Nanobody design against an arsenate reductase

The target is arsenate reductase from Alphaproteobacteria: MEYSLIYYPKCSTCVKGLALLHEHGMKPQLINYMTEGLSETQIAQIGRMIGSVRAIIREKTAIEKGVELDQSDDALIAAIVSDLSLLQRPILIKVDEAIVGRPIEAMLALK

The starting nanobody, numbered sequentially rather than by an antibody scheme, is: QVQLQESGGGLVQAGGSLRLSCAASGRTSSNYIMGWFRKAPGKEREFVAAINLLDGRTYYADSVKGRFAFSRDNAKNTVYLQMNSLKPEDTAVYYCVAGHAFPVRPEDPERYYYWGQGTQVTVSS

Backbone model:
């Protein structure tokens, strides 16, 4: 079963999460979203797979940048597209399912 | 798992056209990117074209841009590659491929999980 991992290589949680996945025989395709980019449609789909757009926002970063967290899903998605540093990571994706790796062990549910 | 079935290959004269089809079955999803690679004797596998089924974006190798075009039938999980103005250098085995829709490197063969059996395209001078 093929996996994709949305990750940032300078993020320690992402590095630790990837190591945990490898330890359990999961070998995701890596998407360094900060350099490769994600479209608005891709971000919206991640929100749908997780069931919450709020759950894919880095709340502390959003507060620091003056982004209101109580906005509509569409407004939050637009904010993330405009500034990908707002996107929570890592995110493990398996076909139609996704989970935020915080804590990193949560991603093992998709094994 | 996903199974990919190619069709539409064959022999055609230079300047002619063919339409390749790739039907996906099994555990299919709109979260896939689907596409084509080709392999000619003595050459490495070459990216041809891909379509991201999630957002409809298409990608083409420079060597085929303007001559090849995608279309799709989402209800049948099938993509089509219309190949026009064919040249002898287009002669190859064409493989349908599928991977997850979130790649930003469609030309990288390692990003694709599923590969078809291949269909021969031969363009005579």
């Amino acid at each position: 079963m093929e996996y994709s991992l949305i990750y940032y290589p300078k993020c320690s949680t992402c590095v630790k999460g990837l190591a945990l996945l490898h330890e359990h025989g999961m070998k995701p395709q890596l998407i360094n979203y900060m350099t490769e980019g994600l479209s608005e449609t891709q971000i919206a789909q991640i929100g749908r797979m997780i069931g919450s757009v709020r759950a894919i926002i880095r709340e502390k970063t959003a507060i620091e940048k003056g982004v209101e967290l109580d906005q509509s899903d569409d407004a939050l998605i637009a904010a993330i597209v405009s500034d990908l540093s707002l996107l929570q990571r890592p995110i493990l994706i398996k076909v139609d399912e996704a989970i935020v790796g915080r804590p990193i062990e949560a991603m093992l549910a998709l094994k | 798992q996903v199974q990919l079935q190619e069709s539409g290959g064959g022999l055609v004269q230079a300047g002619g056209s063919l339409r390749l089809s790739c039907a996906a079955s099994g555990r299919t999803s709109s979260n896939y990117i689907m596409g084509w690679f080709r392999k000619a004797p003595g050459k490495e596998r070459e990216f041809v074209a891909a379509i991201n089924l999630l957002d409809g974006r298409t990608y083409y190798a420079d060597s085929v841009k303007g001559r090849f075009a995608f279309s799709r039938d989402n209800a049948k999980n099938t993509v089509y590659l219309q190949m026009n103005s064919l040249k002898p250098e287009d002669t190859a085995v064409y493989y349908c491929v599928a991977g997850h829709a979130f790649p930003v490197r469609p030309e990288d063969p390692e990003r694709y999980y599923y590969w078809g059996q291949g269909t021969q395209v031969t363009v005579s001078s």

All structures and changes in binding described here are computed predictions, not measurements.

Candidate 1. Mutating the binder's CDR3 with P103F improves predicted binding. Proline only grazes target I31, and phenylalanine only grazes I31 and Q42, so the ring itself explains little, although binder H100 gains contact with target S4. This candidate becomes the template, the best design so far and the base for further mutations.

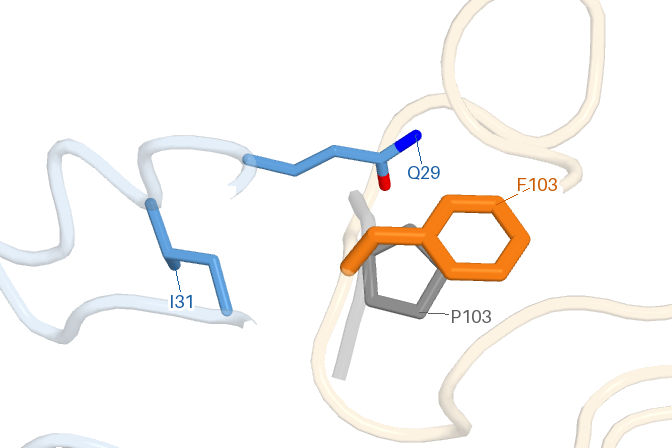
P103F near target Q29 and I31, with the old side chain gray, the new one orange and target residues blue. Only one of the repeated predictions is pictured each time, with dashes for its possible hydrogen bonds; some don't hold up in repeat predictions, and the text doesn't count them.

Candidate 2. With N31L in CDR1, predicted binding is greatly reduced. The asparagine hydrogen-bonds to target Q45, D96 and the backbone of V95. Leucine is similar in size but has no amide to make these bonds, which may be why no reliable pose emerges. The template keeps N31.

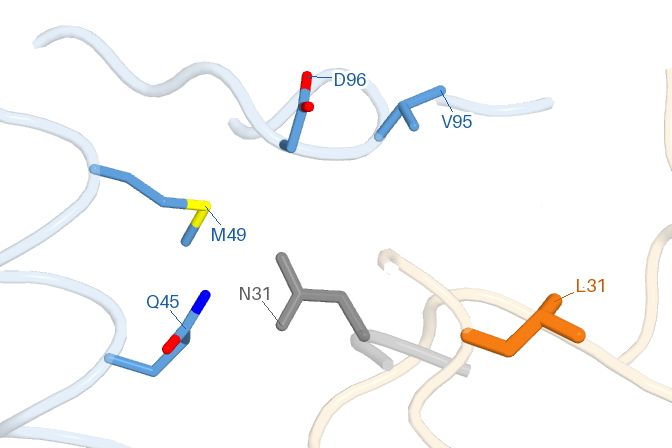
N31L beside target Q45, M49, V95 and D96.

Candidate 3. The CDR3 mutation V104M is predicted to improve binding. Both side chains rest against target E36, while binder H100 loses its contact with target S4. The longer, more flexible methionine may fit this surface better, but the contacts do not establish why. M104 joins the template.

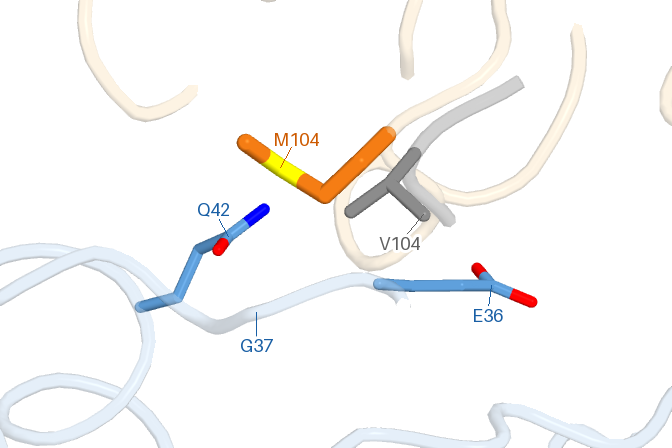
V104M with target E36, G37 and Q42.

Candidate 4. F103Y leaves predicted binding essentially unchanged. In the template, phenylalanine now lies against target Q29 and I31, whereas tyrosine leans on E36. Binder H100 regains target S4, but binder R27 approaches the similarly positive target K94. These shifts may offset one another, and F103 stays.

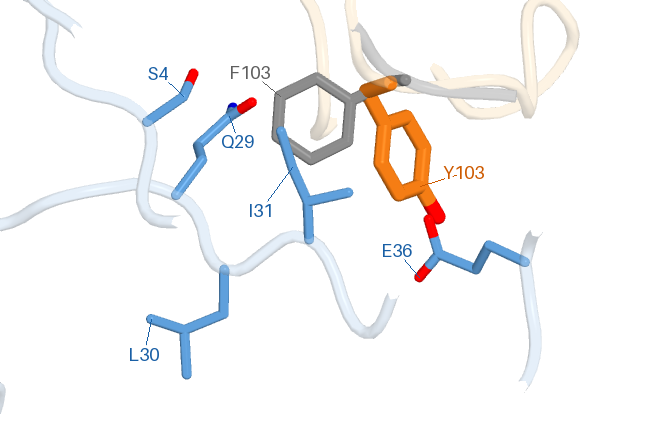
F103Y among target S4, Q29, L30, I31 and E36.

Candidate 5. For F103V, predicted binding is about the same. Valine gives up the ring's packing and only brushes target Q29, while binder H100 reaches target I93 and the backbone of binder R111 bonds to Q29. An aromatic ring appears dispensable here. The template stands.

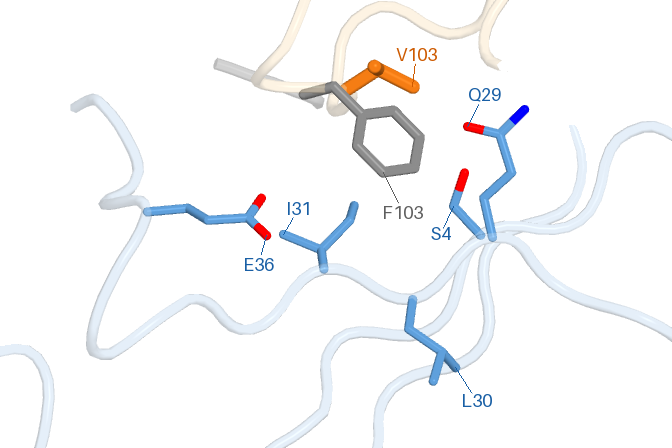
F103V with target S4, Q29, L30, I31 and E36.

Candidate 6. Y32L, in CDR1, is predicted to impair binding. Tyrosine hydrogen-bonds to target E2, but the shorter, nonpolar leucine makes no lasting contact with the target. The loss probably reflects both reach and the missing hydroxyl, and Y32 is retained.

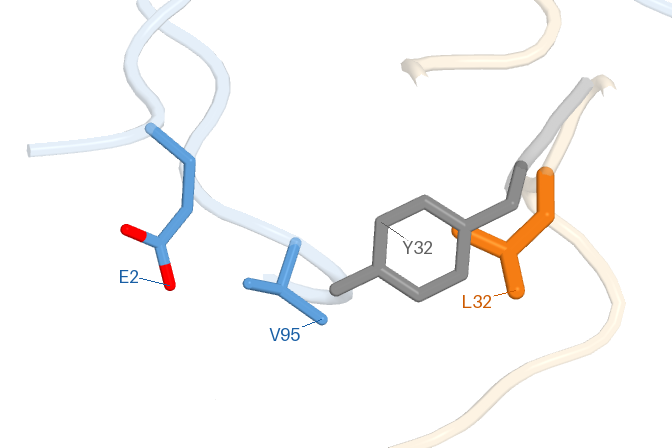
Y32L near target E2 and V95.

Candidate 7. When CDR3 carries Y113D, predicted binding is reduced. Tyrosine covers target E2 and Q29 and bonds to the backbone of Y3; aspartate touches only M1. Binder H100 also loses target Y3, and binder F103 loses target I31. A short, acidic side chain seems a poor substitute for a broad ring, especially near acidic E2. The template keeps Y113.

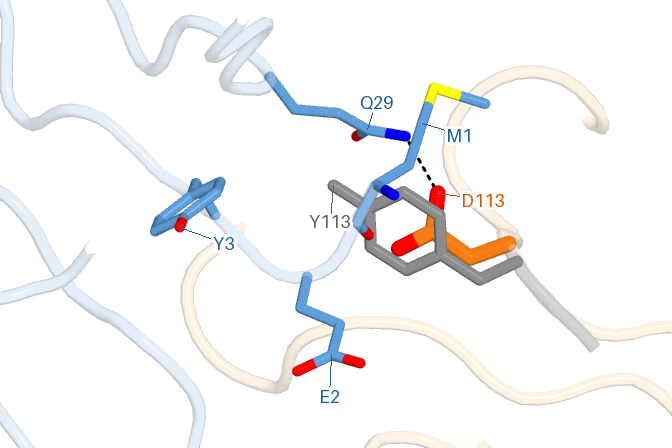
Y113D alongside target M1, E2, Y3 and Q29.

Candidate 8. S29H in CDR1 reduces predicted binding. Serine hydrogen-bonds to target D96, whereas histidine simply lies against V95 and D96. Binder N31 loses its own bond to D96, and a new salt bridge from binder R27 to D96 evidently does not compensate. The bulkier ring may disturb a closely fitted polar network, so S29 remains.

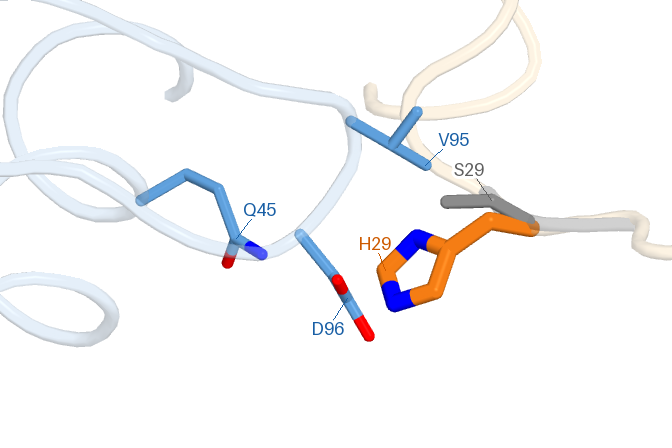
S29H near target Q45, V95 and D96.

Candidate 9. The CDR2 mutation L54Y is predicted to impair binding severely. Leucine sits against T41, Q42 and Q45 on a target helix. With tyrosine the complex cannot be placed with confidence, perhaps because the long, rigid ring does not fit there. The template is unaltered.

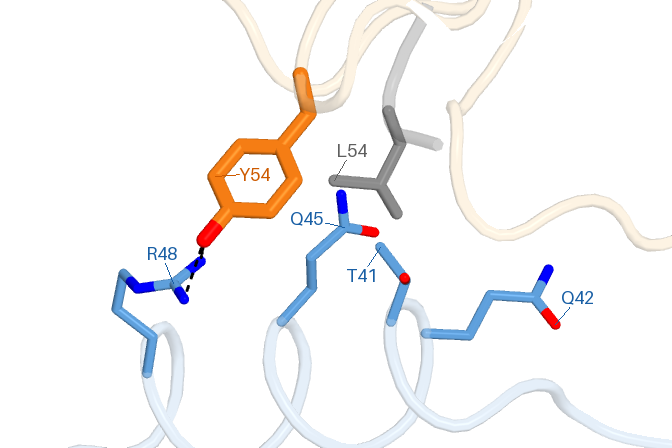
L54Y beside target T41, Q42, Q45 and R48.

Candidate 10. With A101S in CDR3, predicted binding falls sharply. Alanine bonds to target Q42 through its backbone, which serine could also do, yet the variant has no dependable pose. The contacts do not explain this, though an added hydroxyl might upset the loop's shape. A101 stays.

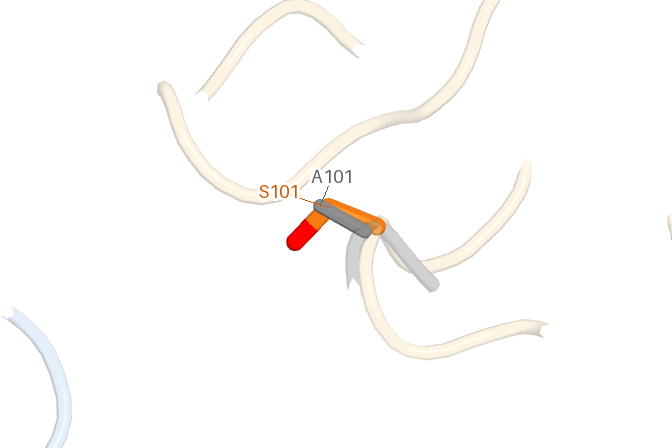
A101S, with no target residue close enough to draw.

Candidate 11. F103T greatly improves predicted binding. In place of phenylalanine's packing against target Q29 and I31, threonine hydrogen-bonds to E36 and, through its backbone, to Q42. Binder M104 adds a backbone bond to E36, and binder Y32 and H100 gain contact with target V95 and S4, respectively. Similarly shaped valine brought no gain, nor did tyrosine with its distant hydroxyl, so a hydroxyl close to the backbone is the likely advantage. This becomes the template.

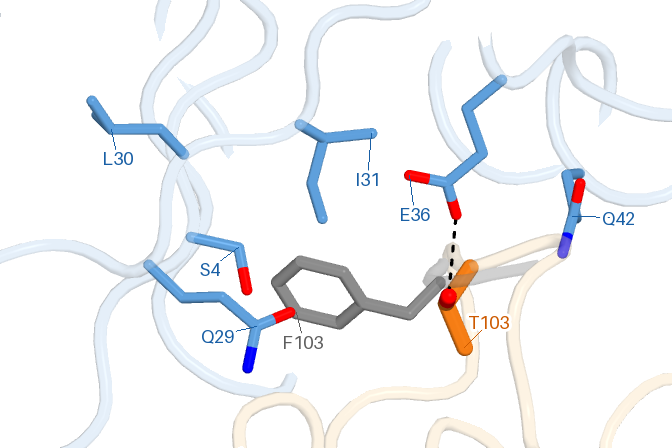
F103T among target S4, Q29, L30, I31, E36 and Q42.

Candidate 12. L54V is predicted to impair binding. Valine keeps leucine's contacts with target T41 and Q45 but no longer reaches Q42, and a new bond from binder Y113 to target S4 does not make up the difference. Taken with the tyrosine result, this suggests a site suited to leucine's intermediate size. L54 is kept.

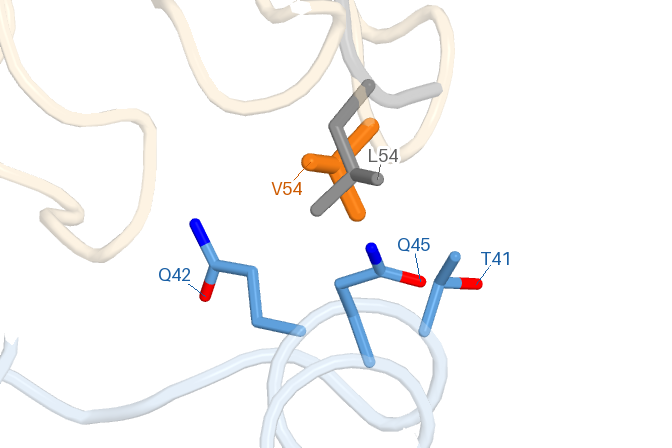
L54V against target T41, Q42 and Q45.

Candidate 13. For N31I, predicted binding is much reduced. Like leucine, isoleucine cannot reproduce asparagine's hydrogen bonds to target Q45, D96 and the V95 backbone, and again no trustworthy pose results. Missing polarity is the likely common cause. The template stands.

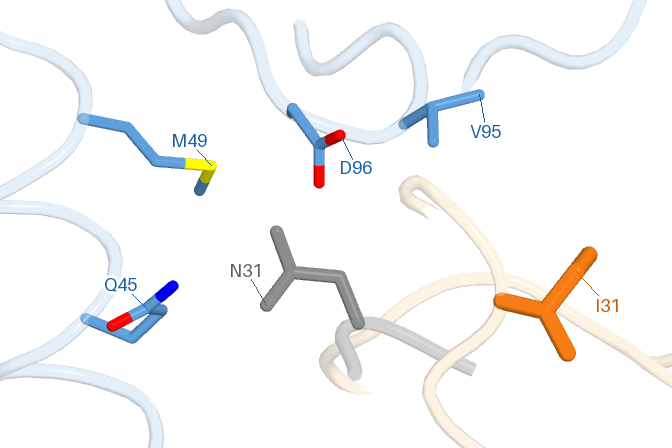
N31I laid onto the template's pose, with target Q45, M49, V95 and D96.

Candidate 14. D55L in CDR2 strongly reduces predicted binding. Aspartate touches target T41; leucine touches both T41 and Q42. Binder R111 and Y113 gain bonds to the target's L30 backbone and S4, respectively, but binder H100 loses its hold on target E2, Y3 and S4. That distant loss may outweigh the local gain, although its cause is unclear. D55 remains.

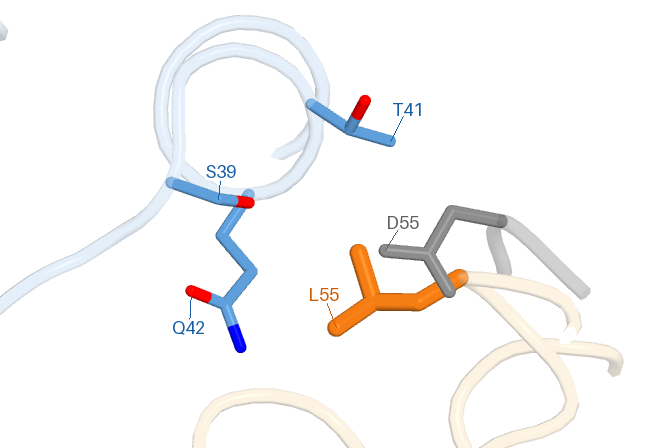
D55L near target S39, T41 and Q42.

Candidate 15. The CDR3 mutation F102S is predicted to impair binding heavily. Phenylalanine nestles among target Q42, Q45, I46, M49 and I93, a partly hydrophobic pocket between helix and strand. Small, polar serine cannot fill that space, and the pose becomes uncertain. The ring looks like an anchor and stays in the template.

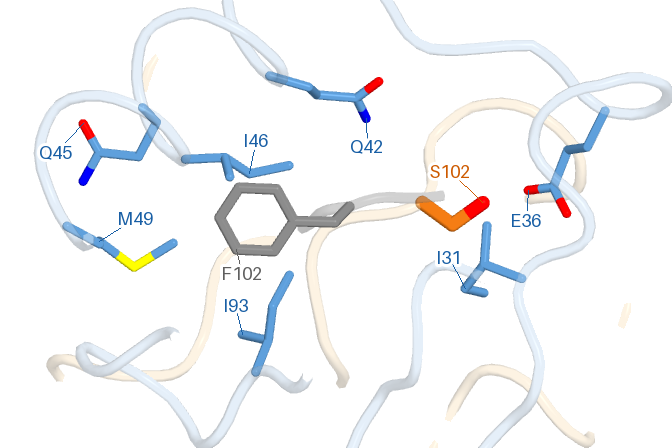
F102S laid onto the template's pose, with target I31, E36, Q42, Q45, I46, M49 and I93.

Candidate 16. N31L, now on the template carrying T103 and M104, greatly reduces predicted binding. Asparagine's bonds to target Q45, V95 and D96 vanish, leucine finds no stable contact, and the pose shifts. Binder S29, Y32 and H100 lose target D96, V95 and Y3, respectively, although binder D55 gains a bond to target T41. N31 seems to position its neighbours too, and is retained.

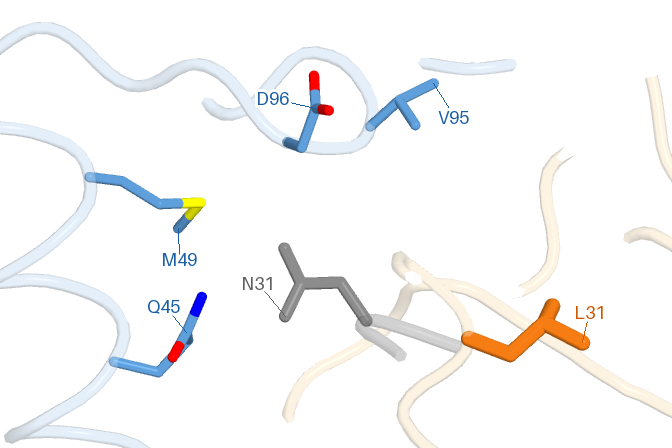
N31L with target Q45, M49, V95 and D96.

Candidate 17. With E110F in CDR3, predicted binding is reduced. Either residue bonds to target Q29 through its backbone, but binder Y32 loses contact with target V95 and binder R111 with target I31. The effect appears indirect, perhaps through the loop's conformation. The template keeps E110.

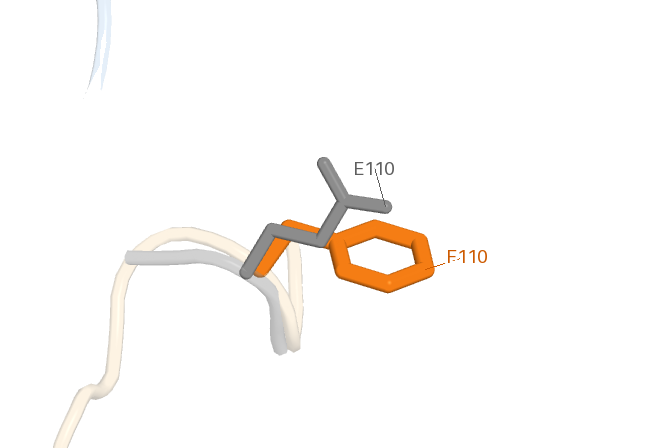
E110F, with no target residue near enough to show.

Candidate 18. H100Y in CDR3 makes little difference to predicted binding. Both rings contact target E2, Y3 and I93 and bond to the V95 backbone. Tyrosine trades histidine's bond to S4 for one to the E2 backbone and spreads onto K94 and V95. Meanwhile binder Y32 loses V95, and binder R27 nears the like-charged target K94. Either polar ring seems acceptable, and H100 stays.

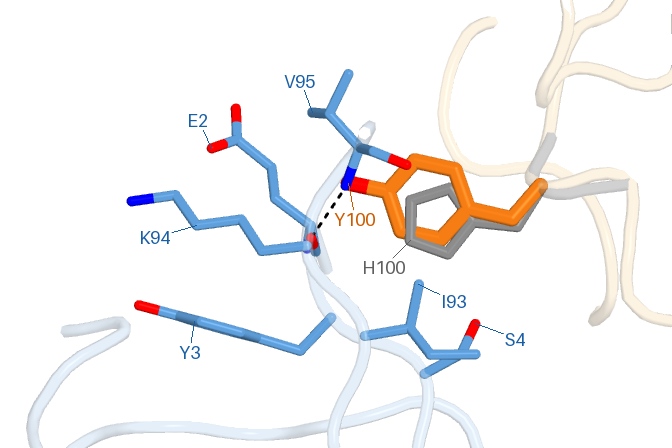
H100Y among target E2, Y3, S4, I93, K94 and V95.

Candidate 19. After R27I in CDR1, predicted binding is effectively unchanged. Arginine only skims target V95 and isoleucine makes no persistent contact, while binder H100 loses its packing against target S4. Position 27 appears peripheral, and the mutation is not adopted.

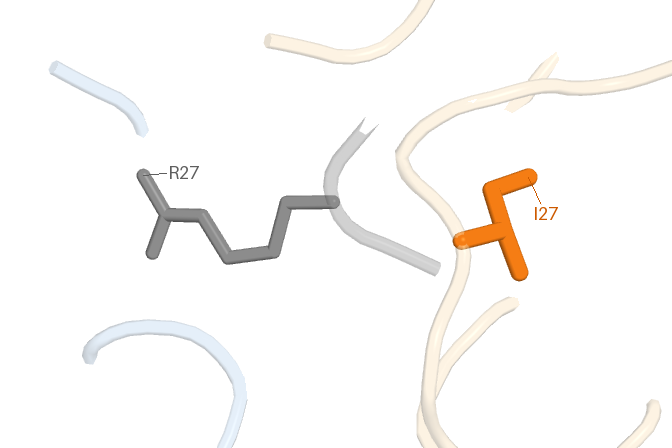
R27I, with the old binder laid onto the new pose and no target residue close enough to draw.

The best design overall is candidate 11, which differs from the start by P103T and V104M. Its modelled interface is confident, and its predicted binding is greatly improved.

Its sequence is: QVQLQESGGGLVQAGGSLRLSCAASGRTSSNYIMGWFRKAPGKEREFVAAINLLDGRTYYADSVKGRFAFSRDNAKNTVYLQMNSLKPEDTAVYYCVAGHAFTMRPEDPERYYYWGQGTQVTVSS

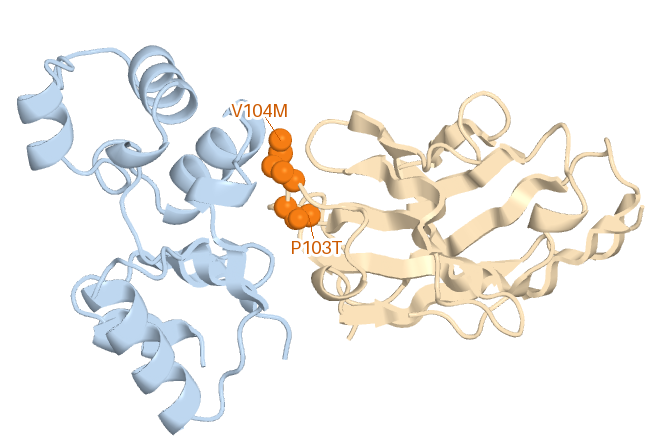
The final complex, with the target pale blue, the binder pale orange and the side chains that differ from the start as orange spheres.

The predictions favor a binder that combines a hydrophobic anchor with well-placed hydrogen bonds. In CDR3, that means a large nonpolar side chain, F102, in the pocket around target I46, M49 and I93, followed by a short hydroxyl-bearing T103 and a flexible M104 at target E36. A polar ring at binder position 100, histidine or tyrosine, and the ring of binder Y113 suit the target's N-terminal stretch. In CDR1, the predictions favor small polar S29 and N31 facing target D96, with tyrosine at 32. In CDR2, they favor a medium-sized aliphatic L54 against the target helix.

They disfavor nonpolar replacements for binder N31, shrinking F102 or Y113, enlarging S29, and moving L54 to a larger or smaller side chain. Binder A101, D55 and E110 are also best left alone on this evidence, since each mutation tried there lowers predicted binding even though the original side chain does little directly at the interface.